The target is a bacterial protein containing a DUF4426 domain, and the binder is a 68-residue minibinder.

Target sequence: MNTSRILCFLFLCMYSKVTPAAQYLDHGEHRIHYTTFSSMIIPPDVAKAHNIVRSEQRVILNLSVLKLDQSIPVLISGHVTNLLNQRFKLTFNEVVESDALYYLAHHQALEHDTLRYDILVKLTTDEAVPIKFLRRYD

Starting binder: EEEEEEEERRHFRHFFGFIFRILPRLRARFSSKEKEKYYDEVVQELRKNVEDEEEFEDFKEFLREALQ

This is the structural model for those sequences.
């Protein structure tokens, strides 16, 4: 029996679990998309219209929740935790379009920090989906 | 096929999120120089969110077409 082949197989499995190809999570019939962007890519007039503060250290977190490929309203809560274990609450604002719903939150990210996101998407009173991920800001 | 292309556009719309909503407004208002600058800024941010090279190239192509 080749112990080396077993170890290589286990390593490959671990590696594949760490790097999802797309920024979404499937839960039953629901798909939750989540993406982060620098606030600086939002033009100043658009940012003003939506009460978004632009700065080089401010990040926008965007979520959208689909059920059977259709946007649905949800309740979202969450926190980000930095390398110093300081925890900051995320406040999500709903942005409505005729065929889509988006949830925007913003937070600060300092140079060389790593932020841990802990997000809870409440689909119904008794059904909630946790979303956890990391972002490095080098 | 049109169905495959529409599903792909729907996927990119949800991935881009709020940014997708503002692209038509920017396309209408920006000069070619401003569009190039904006494209570069968004691509720089996209690199941070997408590790898969094929997916990254697909998102770049979508963004470029949306700003044309």
């Amino acid at each position: 029996m080749n112990t080396s082949r077993i170890l290589c197989f286990l390593f490959l499995c671990m590696y594949s679990k760490v790097t999802p190809a797309a920024q979404y999570l499937d839960h039953g019939e629901h798909r939750i998309h989540y993406t982060t962007f620098s606030s600086m890519i939002i033009p100043p007039d658009v940012a003003k219209a939506h009460n978004i503060v632009r700065s080089e250290q401010r990040v926008i977190l965007n979520l959208s929740v689909l059920k059977l490929d259709q946007s649905i309203p949800v309740l979202i809560s969450g926190h980000v935790t930095n390398l110093l274990n300081q925890r900051f609450k995320l406040t999500f604002n709903e942005v409505v379009e005729s065929d889509a719903l988006y949830y925007l939150a913003h937070h600060q990210a300092l140079e060389h920090d790593t932020l841990r996101y802990d997000i809870l998407v409440k689909l119904t009173t008794d059904e909630a989906v946790p979303i956890k991920f990391l972002r490095r800001y080098d | 096929e049109e169905e495959e292309e529409e599903e792909e556009r729907r996927h990119f719309r949800h991935f881009f999120g709020f940014i997708f909503r503002i692209l038509p407004r920017l396309r209408a208002r920006f000069s070619s120089k401003e569009k190039e600058k904006y494209y570069d800024e968004v691509v720089q941010e996209l690199r941070k969110n997408v590790e898969d090279e094929e997916e990254f190239e697909d998102f770049k192509e979508f963004l470029r077409e949306a700003l044309q």

The site spans target strands carrying Thr35, Phe37, Tyr102 and Leu104, and an adjoining stretch of helix and loop from Met40 to His50. Every structure and outcome described here is computed, not measured.

Each candidate is compared with the parent sequence, the best design so far. Residues belong to the binder unless assigned to the target.

## Candidate 1

In helix 3, Val42 rests on target Ile41, while Glu45 lies against the target's Phe37, Ser38 and Ile41 and hydrogen-bonds to the Ser38 backbone. What do Val42Leu and Glu45Ile do?

Result: Computed binding goes down, and the model finds no reliable placement. Isoleucine cannot keep the side-chain hydrogen bond and leucine may crowd its neighbors, but either mutation could be responsible.

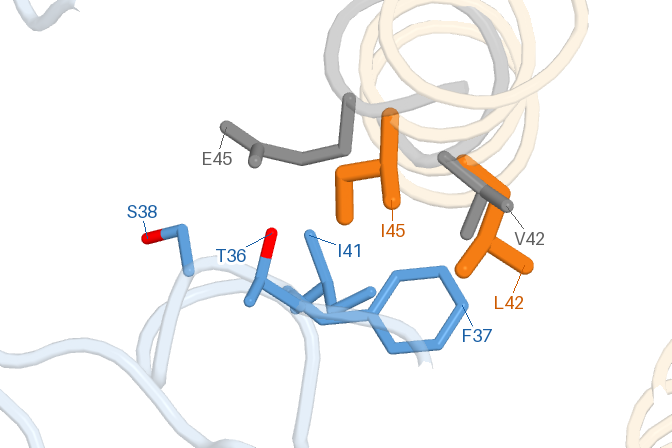
Glu45Ile and Val42Leu on the parent pose near target Phe37, Ser38 and Ile41, with old side chains gray, new ones orange and target residues blue. Only one of the repeated predictions is pictured each time, with dashes for its possible hydrogen bonds; the discussion ignores those that don't recur across predictions.

## Candidate 2

Phe30 sits in a loop and has no stable contact with the target. How does Phe30Gln fare?

Result: It ranks worse, with an uncertain docking position. Contacts do not explain this; the ring may support the binder's own fold.

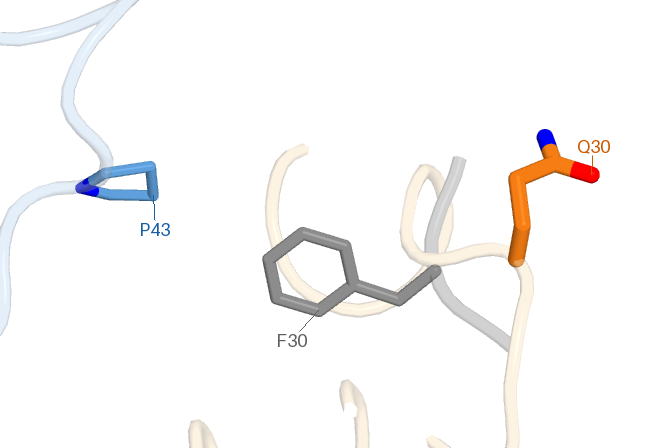
Phe30Gln on the parent pose, with target Pro43.

## Candidate 3

Gly17, in the loop after helix 1, grazes target Asn62 and Tyr102. Tyr38, in helix 3, leans on target Ile41 and hydrogen-bonds to its backbone. What follows from Gly17Asn with Tyr38Glu?

Result: The pair is expected to hurt, and no convincing complex forms. The turn may need glycine's small size, or glutamate may cover the target's isoleucine poorly.

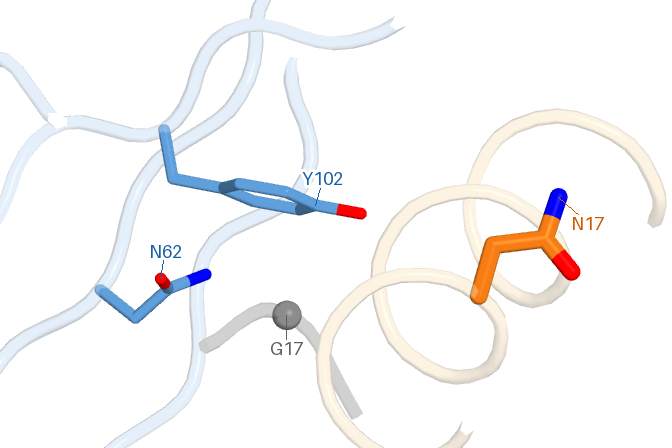
Gly17Asn on the parent pose, with target Asn62 and Tyr102.

## Candidate 4

His14, in helix 1, meets target His33 and Leu66; Ile19, in helix 2, meets target Phe37 and Ile41. Do His14Gly and Ile19Leu change the prediction?

Result: They are predicted to be neutral, so the parent stays. Leu19 keeps the same hydrophobic partners, while Gly14 only brushes target His33. The histidine's packing seems dispensable.

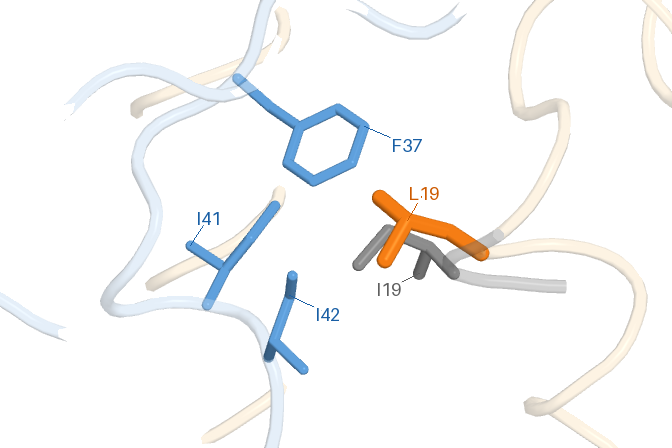
Ile19Leu with target Phe37, Ile41 and Ile42.

## Candidate 5

Arg21, in helix 2, lies along target Glu97 and Tyr102 and hydrogen-bonds to the target's Val96 backbone. Glu45 bonds to the backbone of target Ser38. What about Arg21Lys with Glu45Arg?

Result: Computed binding is about unchanged, and the parent is kept. Lys21 retains the packing without the hydrogen bond. Arg45 lies against target Ser38, Met40 and Ile41 and forms a salt bridge with target Glu56, perhaps offsetting the lost bonds.

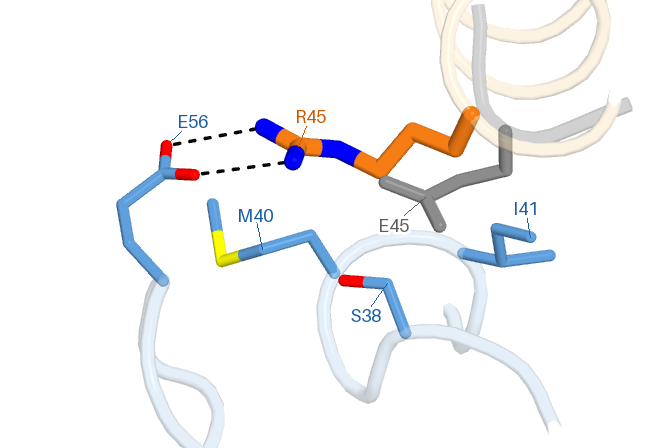
Glu45Arg with target Ser38, Met40, Ile41 and Glu56, the old binder overlaid on the new pose.

## Candidate 6

Glu51 is a loop residue without a regular target partner. What does Glu51Tyr do?

Result: It ranks about the same and is not adopted. The ring only skims target Thr19 and Ala21, probably burying too little surface to matter.

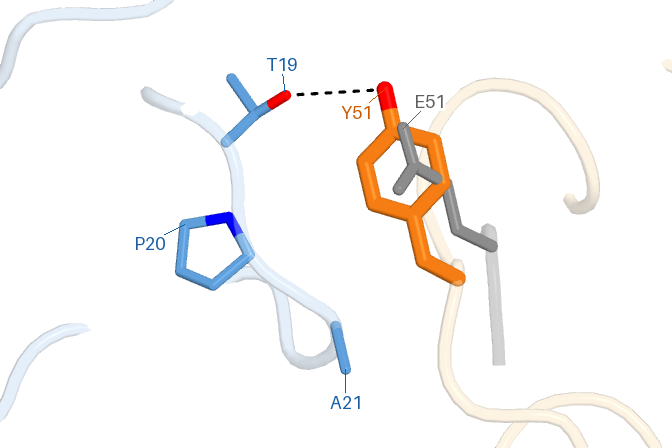
Glu51Tyr with target Thr19, Pro20 and Ala21.

## Candidate 7

Val42 touches target Ile41, whereas Asp52, in a loop, makes no lasting target contact. How do Val42Ala and Asp52Gly fare?

Result: The candidate is less likely to bind, by the model, and its placement is unresolved. Alanine offers less hydrophobic surface, and glycine may loosen the loop; the effects cannot be separated.

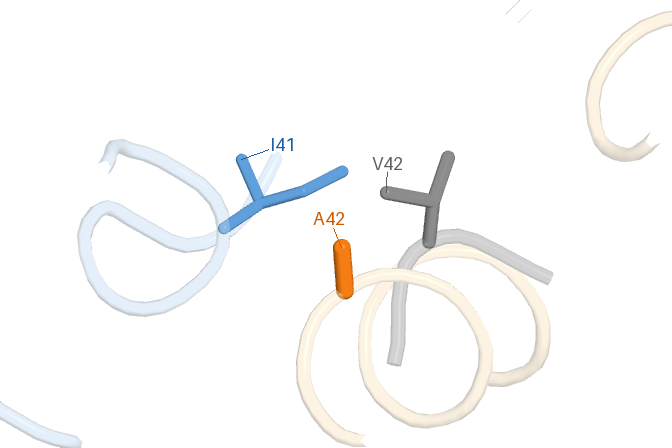
Val42Ala with target Ile41.

## Candidate 8

Ile19 nestles against target Phe37 and Ile41. What does Ile19Leu do alone?

Result: The mutation is predicted to be neutral, leaving the parent in place. Leucine reaches the same partners, although Val42 and Glu45 lose touch with target Ile41. Either hydrophobic shape appears to fit.

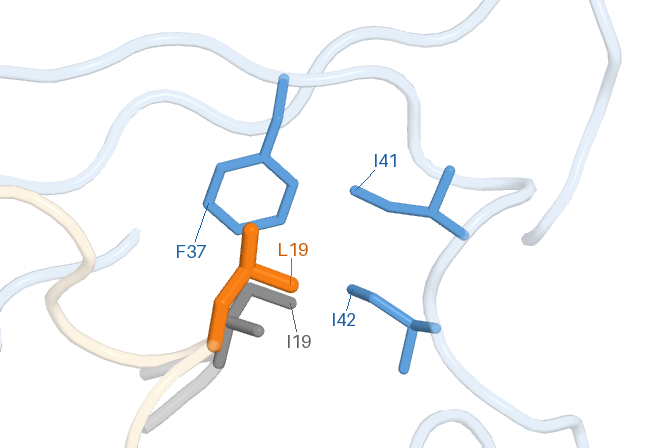
Ile19Leu beside target Phe37, Ile41 and Ile42.

## Candidate 9

In helix 2, Phe18 sits among target Ile42, Val46, His50, Val95 and Leu104, its backbone bonded to target Asn62. Arg29 forms a salt bridge with target Asp45. What comes of Phe18Thr with Arg29Met?

Result: Computed binding falls, with no dependable pose. Threonine would leave a largely hydrophobic pocket underfilled, and methionine cannot make the salt bridge. Both losses may contribute.

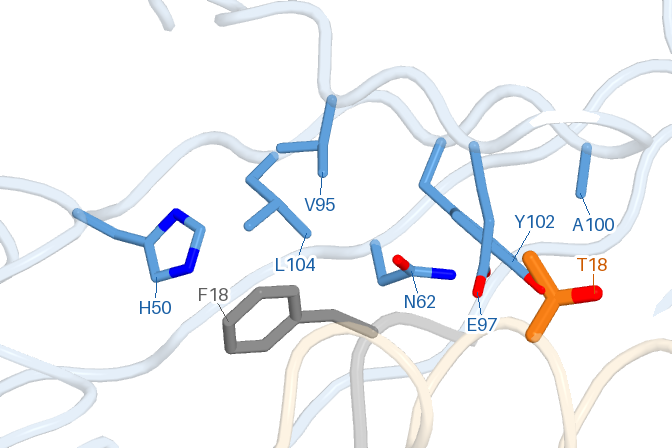
Phe18Thr on the parent pose, with target His50, Val95, Tyr102 and Leu104.

## Candidate 10

Arg21 and Glu45 hydrogen-bond to the target backbone at Val96 and Ser38, respectively. What happens with Arg21Met and Glu45Met?

Result: This candidate ranks worse and does not dock convincingly. Since lysine and arginine are tolerated here together, length alone seems insufficient: at least one position may need a charged or polar tip.

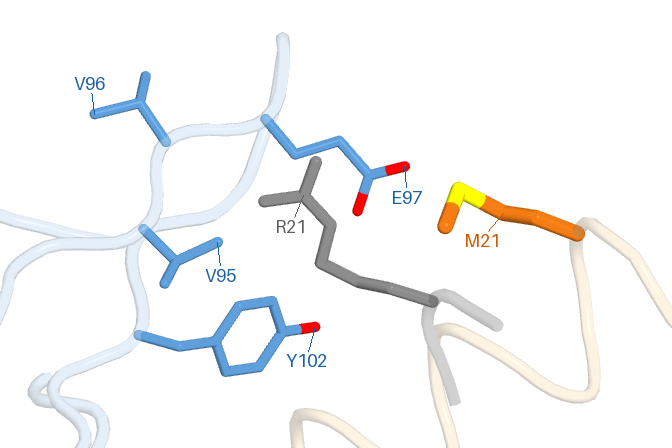
Arg21Met on the parent pose, with target Val96, Glu97 and Tyr102.

## Candidate 11

In helix 1, His11 just reaches target His33, and His14 rests on target His33 and Leu66. How do His11Ile and His14Gly fare?

Result: Computed binding goes up sharply, and this becomes the parent sequence. Ile11 packs against target Tyr24, while Gly14 lightly touches target His33 and Thr35. Target Tyr102 gains a backbone hydrogen bond from Gly17 and contact with Phe18, and Arg21 reaches target Ser98.

Glycine may let the helix settle closer while isoleucine supplies a hydrophobic contact. His14Gly is neutral alongside Ile19Leu, which points to Ile11 or the combination, but His11Ile is never tested alone.

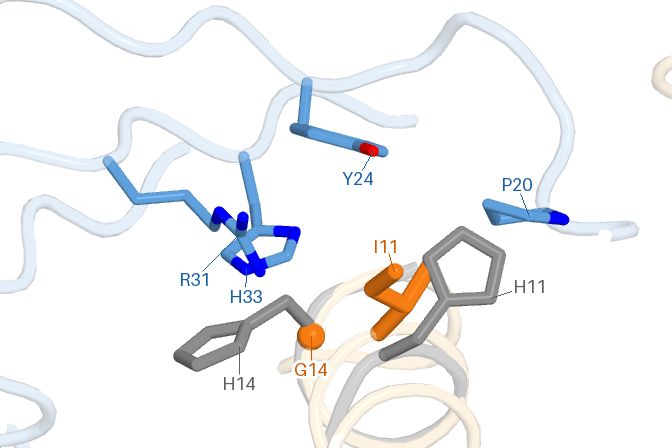
His11Ile and His14Gly with target Tyr24, Arg31 and His33, the old binder overlaid on the new pose.

## Candidate 12

Asn49, in helix 3, hydrogen-bonds to target Thr36, including its backbone, and to target Arg135. Gln68, the last residue, has no consistent contact. What do Asn49Asp and Gln68Gly do?

Result: They are predicted to be strongly deleterious, and the pose becomes uncertain. Aspartate lacks asparagine's hydrogen-bond donor, a plausible cause, though Gln68Gly cannot be excluded.

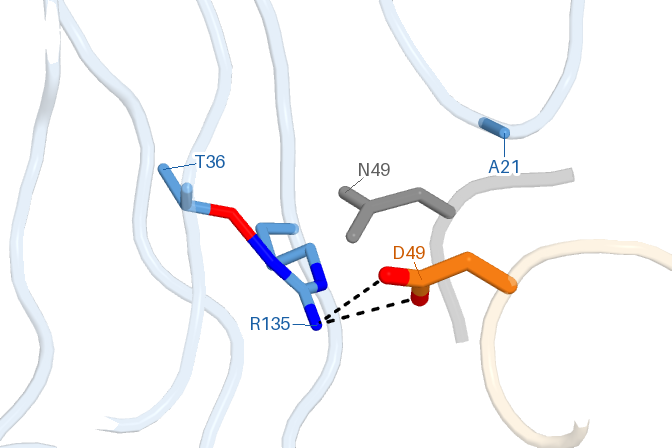
Asn49Asp with target Ala21, Thr36 and Arg135.

## Candidate 13

Glu41, in helix 3, grazes target Ile41, and Val50, in the following loop, grazes target Ala21. What is the effect of Glu41Asp with Val50Tyr?

Result: The candidate ranks far worse. Asp41 remains peripheral, but Tyr50 presses on target Gln23 and the binder shifts. Despite new contacts elsewhere, Glu7, Ile11 and Gly17 lose their links to target Arg31, Tyr24 and Tyr102, respectively. The bulky ring may push the binder out of position.

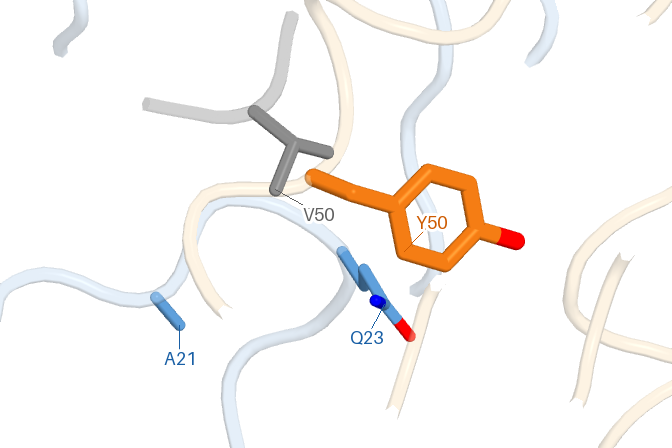
Val50Tyr with target Ala21 and Gln23.

## Candidate 14

Ile22, in helix 2, covers target Pro43, Val46 and Glu97. Glu45 lies against target Phe37, Ser38 and Ile41. How do Ile22Ala and Glu45Arg fare?

Result: They are expected to hurt badly, and no trustworthy placement emerges. Arg45 is tolerated in candidate 5, albeit on another parent, so lost hydrophobic packing at position 22 is the likelier cause.

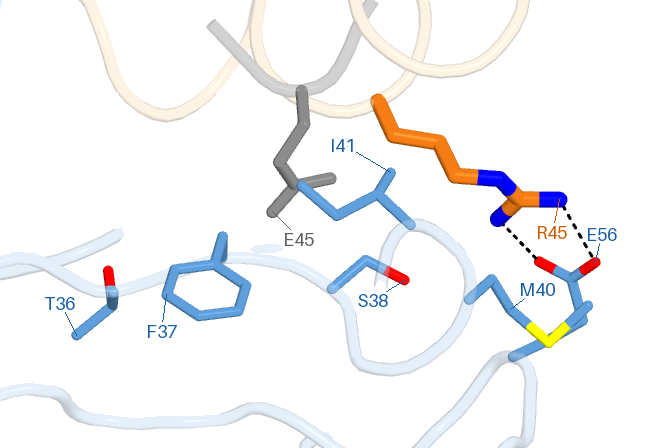
Glu45Arg with target Phe37, Ser38, Ile41 and Glu56.

## Candidate 15

Phe12, in helix 1, has no persistent target contact. What does Phe12Ile do?

Result: It is predicted to be beneficial and is carried forward as the parent sequence. Ile12 has no steady partner either. Glu45 gains a salt bridge with target Arg135, but Arg10 approaches the like-charged target Arg31 and Phe18 loses target Ile42. These mixed changes do not clearly explain the gain, which may be indirect.

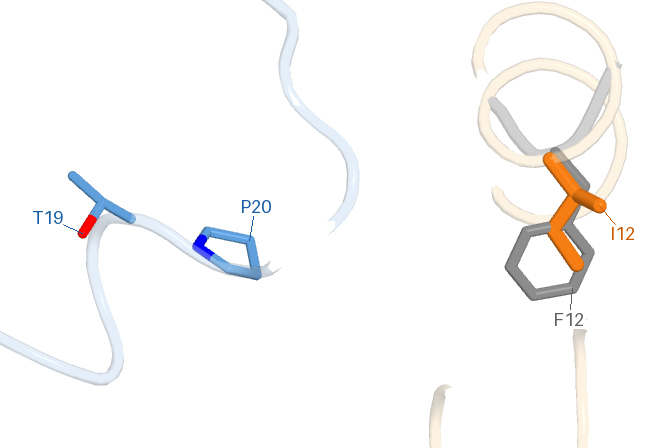
Phe12Ile with target Thr19 and Pro20.

## Candidate 16

Phe16, in helix 1, lacks a steady target partner, while Ile22 lies on target Pro43, Val46 and Glu97. What follows from Phe16Tyr with Ile22Ala?

Result: Computed binding drops steeply, without a reliable pose. Both candidates carrying Ile22Ala suffer, suggesting that alanine is too small, although the tyrosine hydroxyl could also disturb the fold.

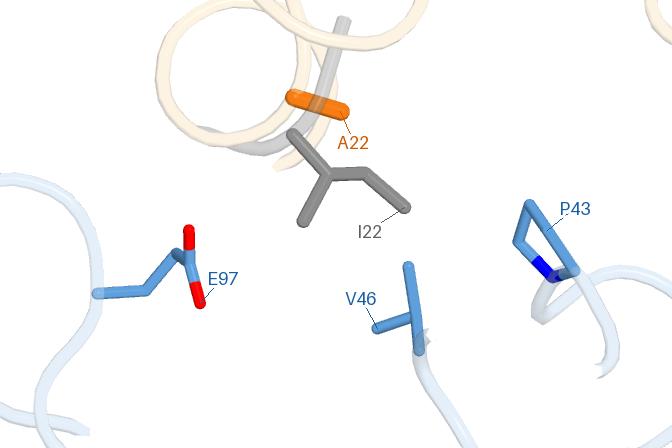
Ile22Ala on the parent pose, with target Pro43, Val46 and Glu97.

## Candidate 17

Phe15, in helix 1, rests on target Thr35 and bonds to it through its backbone. Ile19 touches target Phe37 and Ile41. What about Phe15Asn with Ile19Leu?

Result: The candidate is much less likely to bind, by the model. Leu19 keeps its partners, and Asn15 adds contact with target Gln23 and hydrogen bonds to target His33. However, Phe18 loses target Val46, His50 and Asn62. Ile19Leu is neutral on an earlier parent, so Phe15Asn is the main suspect, perhaps by unseating Phe18.

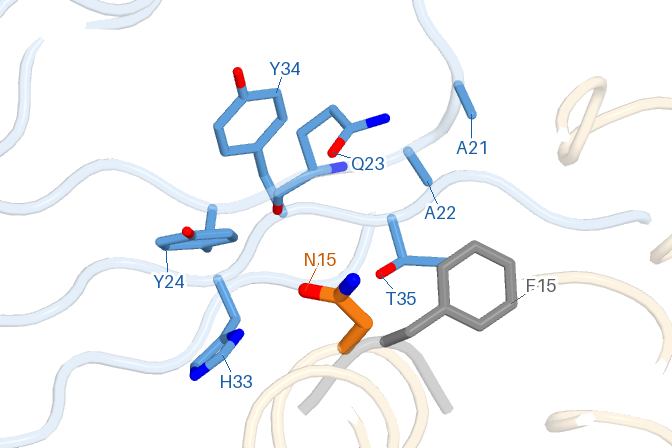
Phe15Asn with target Gln23, His33 and Thr35.

## Candidate 18

Glu45 bonds to the target's Ser38 backbone and pairs with target Arg135; Asn49 bonds to the target's Thr36 backbone. How do Glu45Arg and Asn49Asp fare?

Result: They rank far worse, with no credible docking. Arg45 could repel target Arg135, and Asp49 cannot donate a side-chain hydrogen bond. This repeated setback with Asn49Asp implicates it without isolating it.

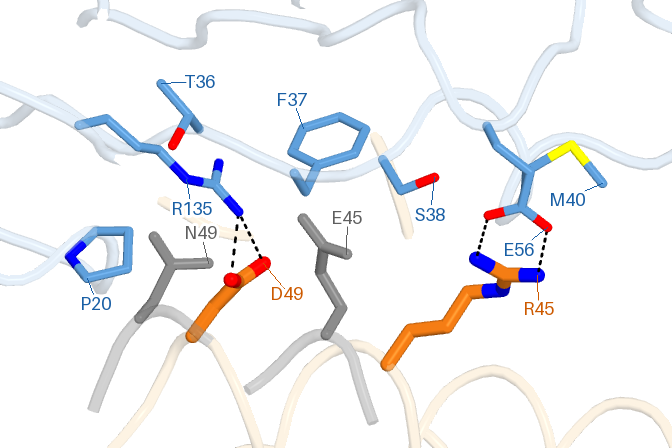
Glu45Arg and Asn49Asp with target Thr36, Ser38, Glu56 and Arg135.

## What the target wants

The best design is candidate 15, carrying His11Ile, Phe12Ile and His14Gly. It ranks far better than the start, with a confidently predicted interface.

Final binder: EEEEEEEERRIIRGFFGFIFRILPRLRARFSSKEKEKYYDEVVQELRKNVEDEEEFEDFKEFLREALQ

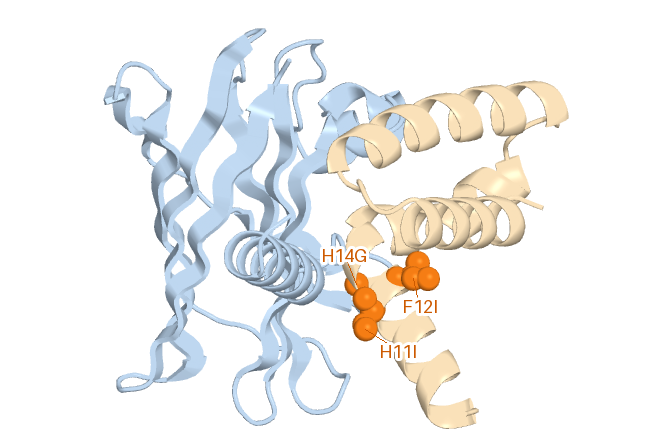
The final complex, with the target pale blue, the binder pale orange and side chains that differ from the start as orange spheres.

The predictions favor a hydrophobic center: a large aromatic at position 18 among target Val46, His50, Val95, Tyr102 and Leu104; isoleucine or leucine at 19 against target Phe37 and Ile41; and isoleucine at 22 over target Pro43 and Val46. In helix 1, they favor Ile11 against target Tyr24 together with Gly14, plus Ile12 and a retained Phe15 on target Thr35.

Around this center, the favored design uses Gly17 and Tyr38 for hydrogen bonds to target Tyr102 and Ile41, and Asn49 for one to target Thr36. Long, charged side chains suit positions 21 and 45. Glu7, Arg25, Arg29 and Glu45 pair with target Arg31, Glu97, Asp45 and Arg135, respectively.

The predictions disfavor glutamine at 30. With less certainty, because the mutations come in pairs, they also argue against shrinking positions 18 or 22, asparagine at 15, aspartate at 49, a bulky ring at 50, replacing Val42, and making both 21 and 45 nonpolar.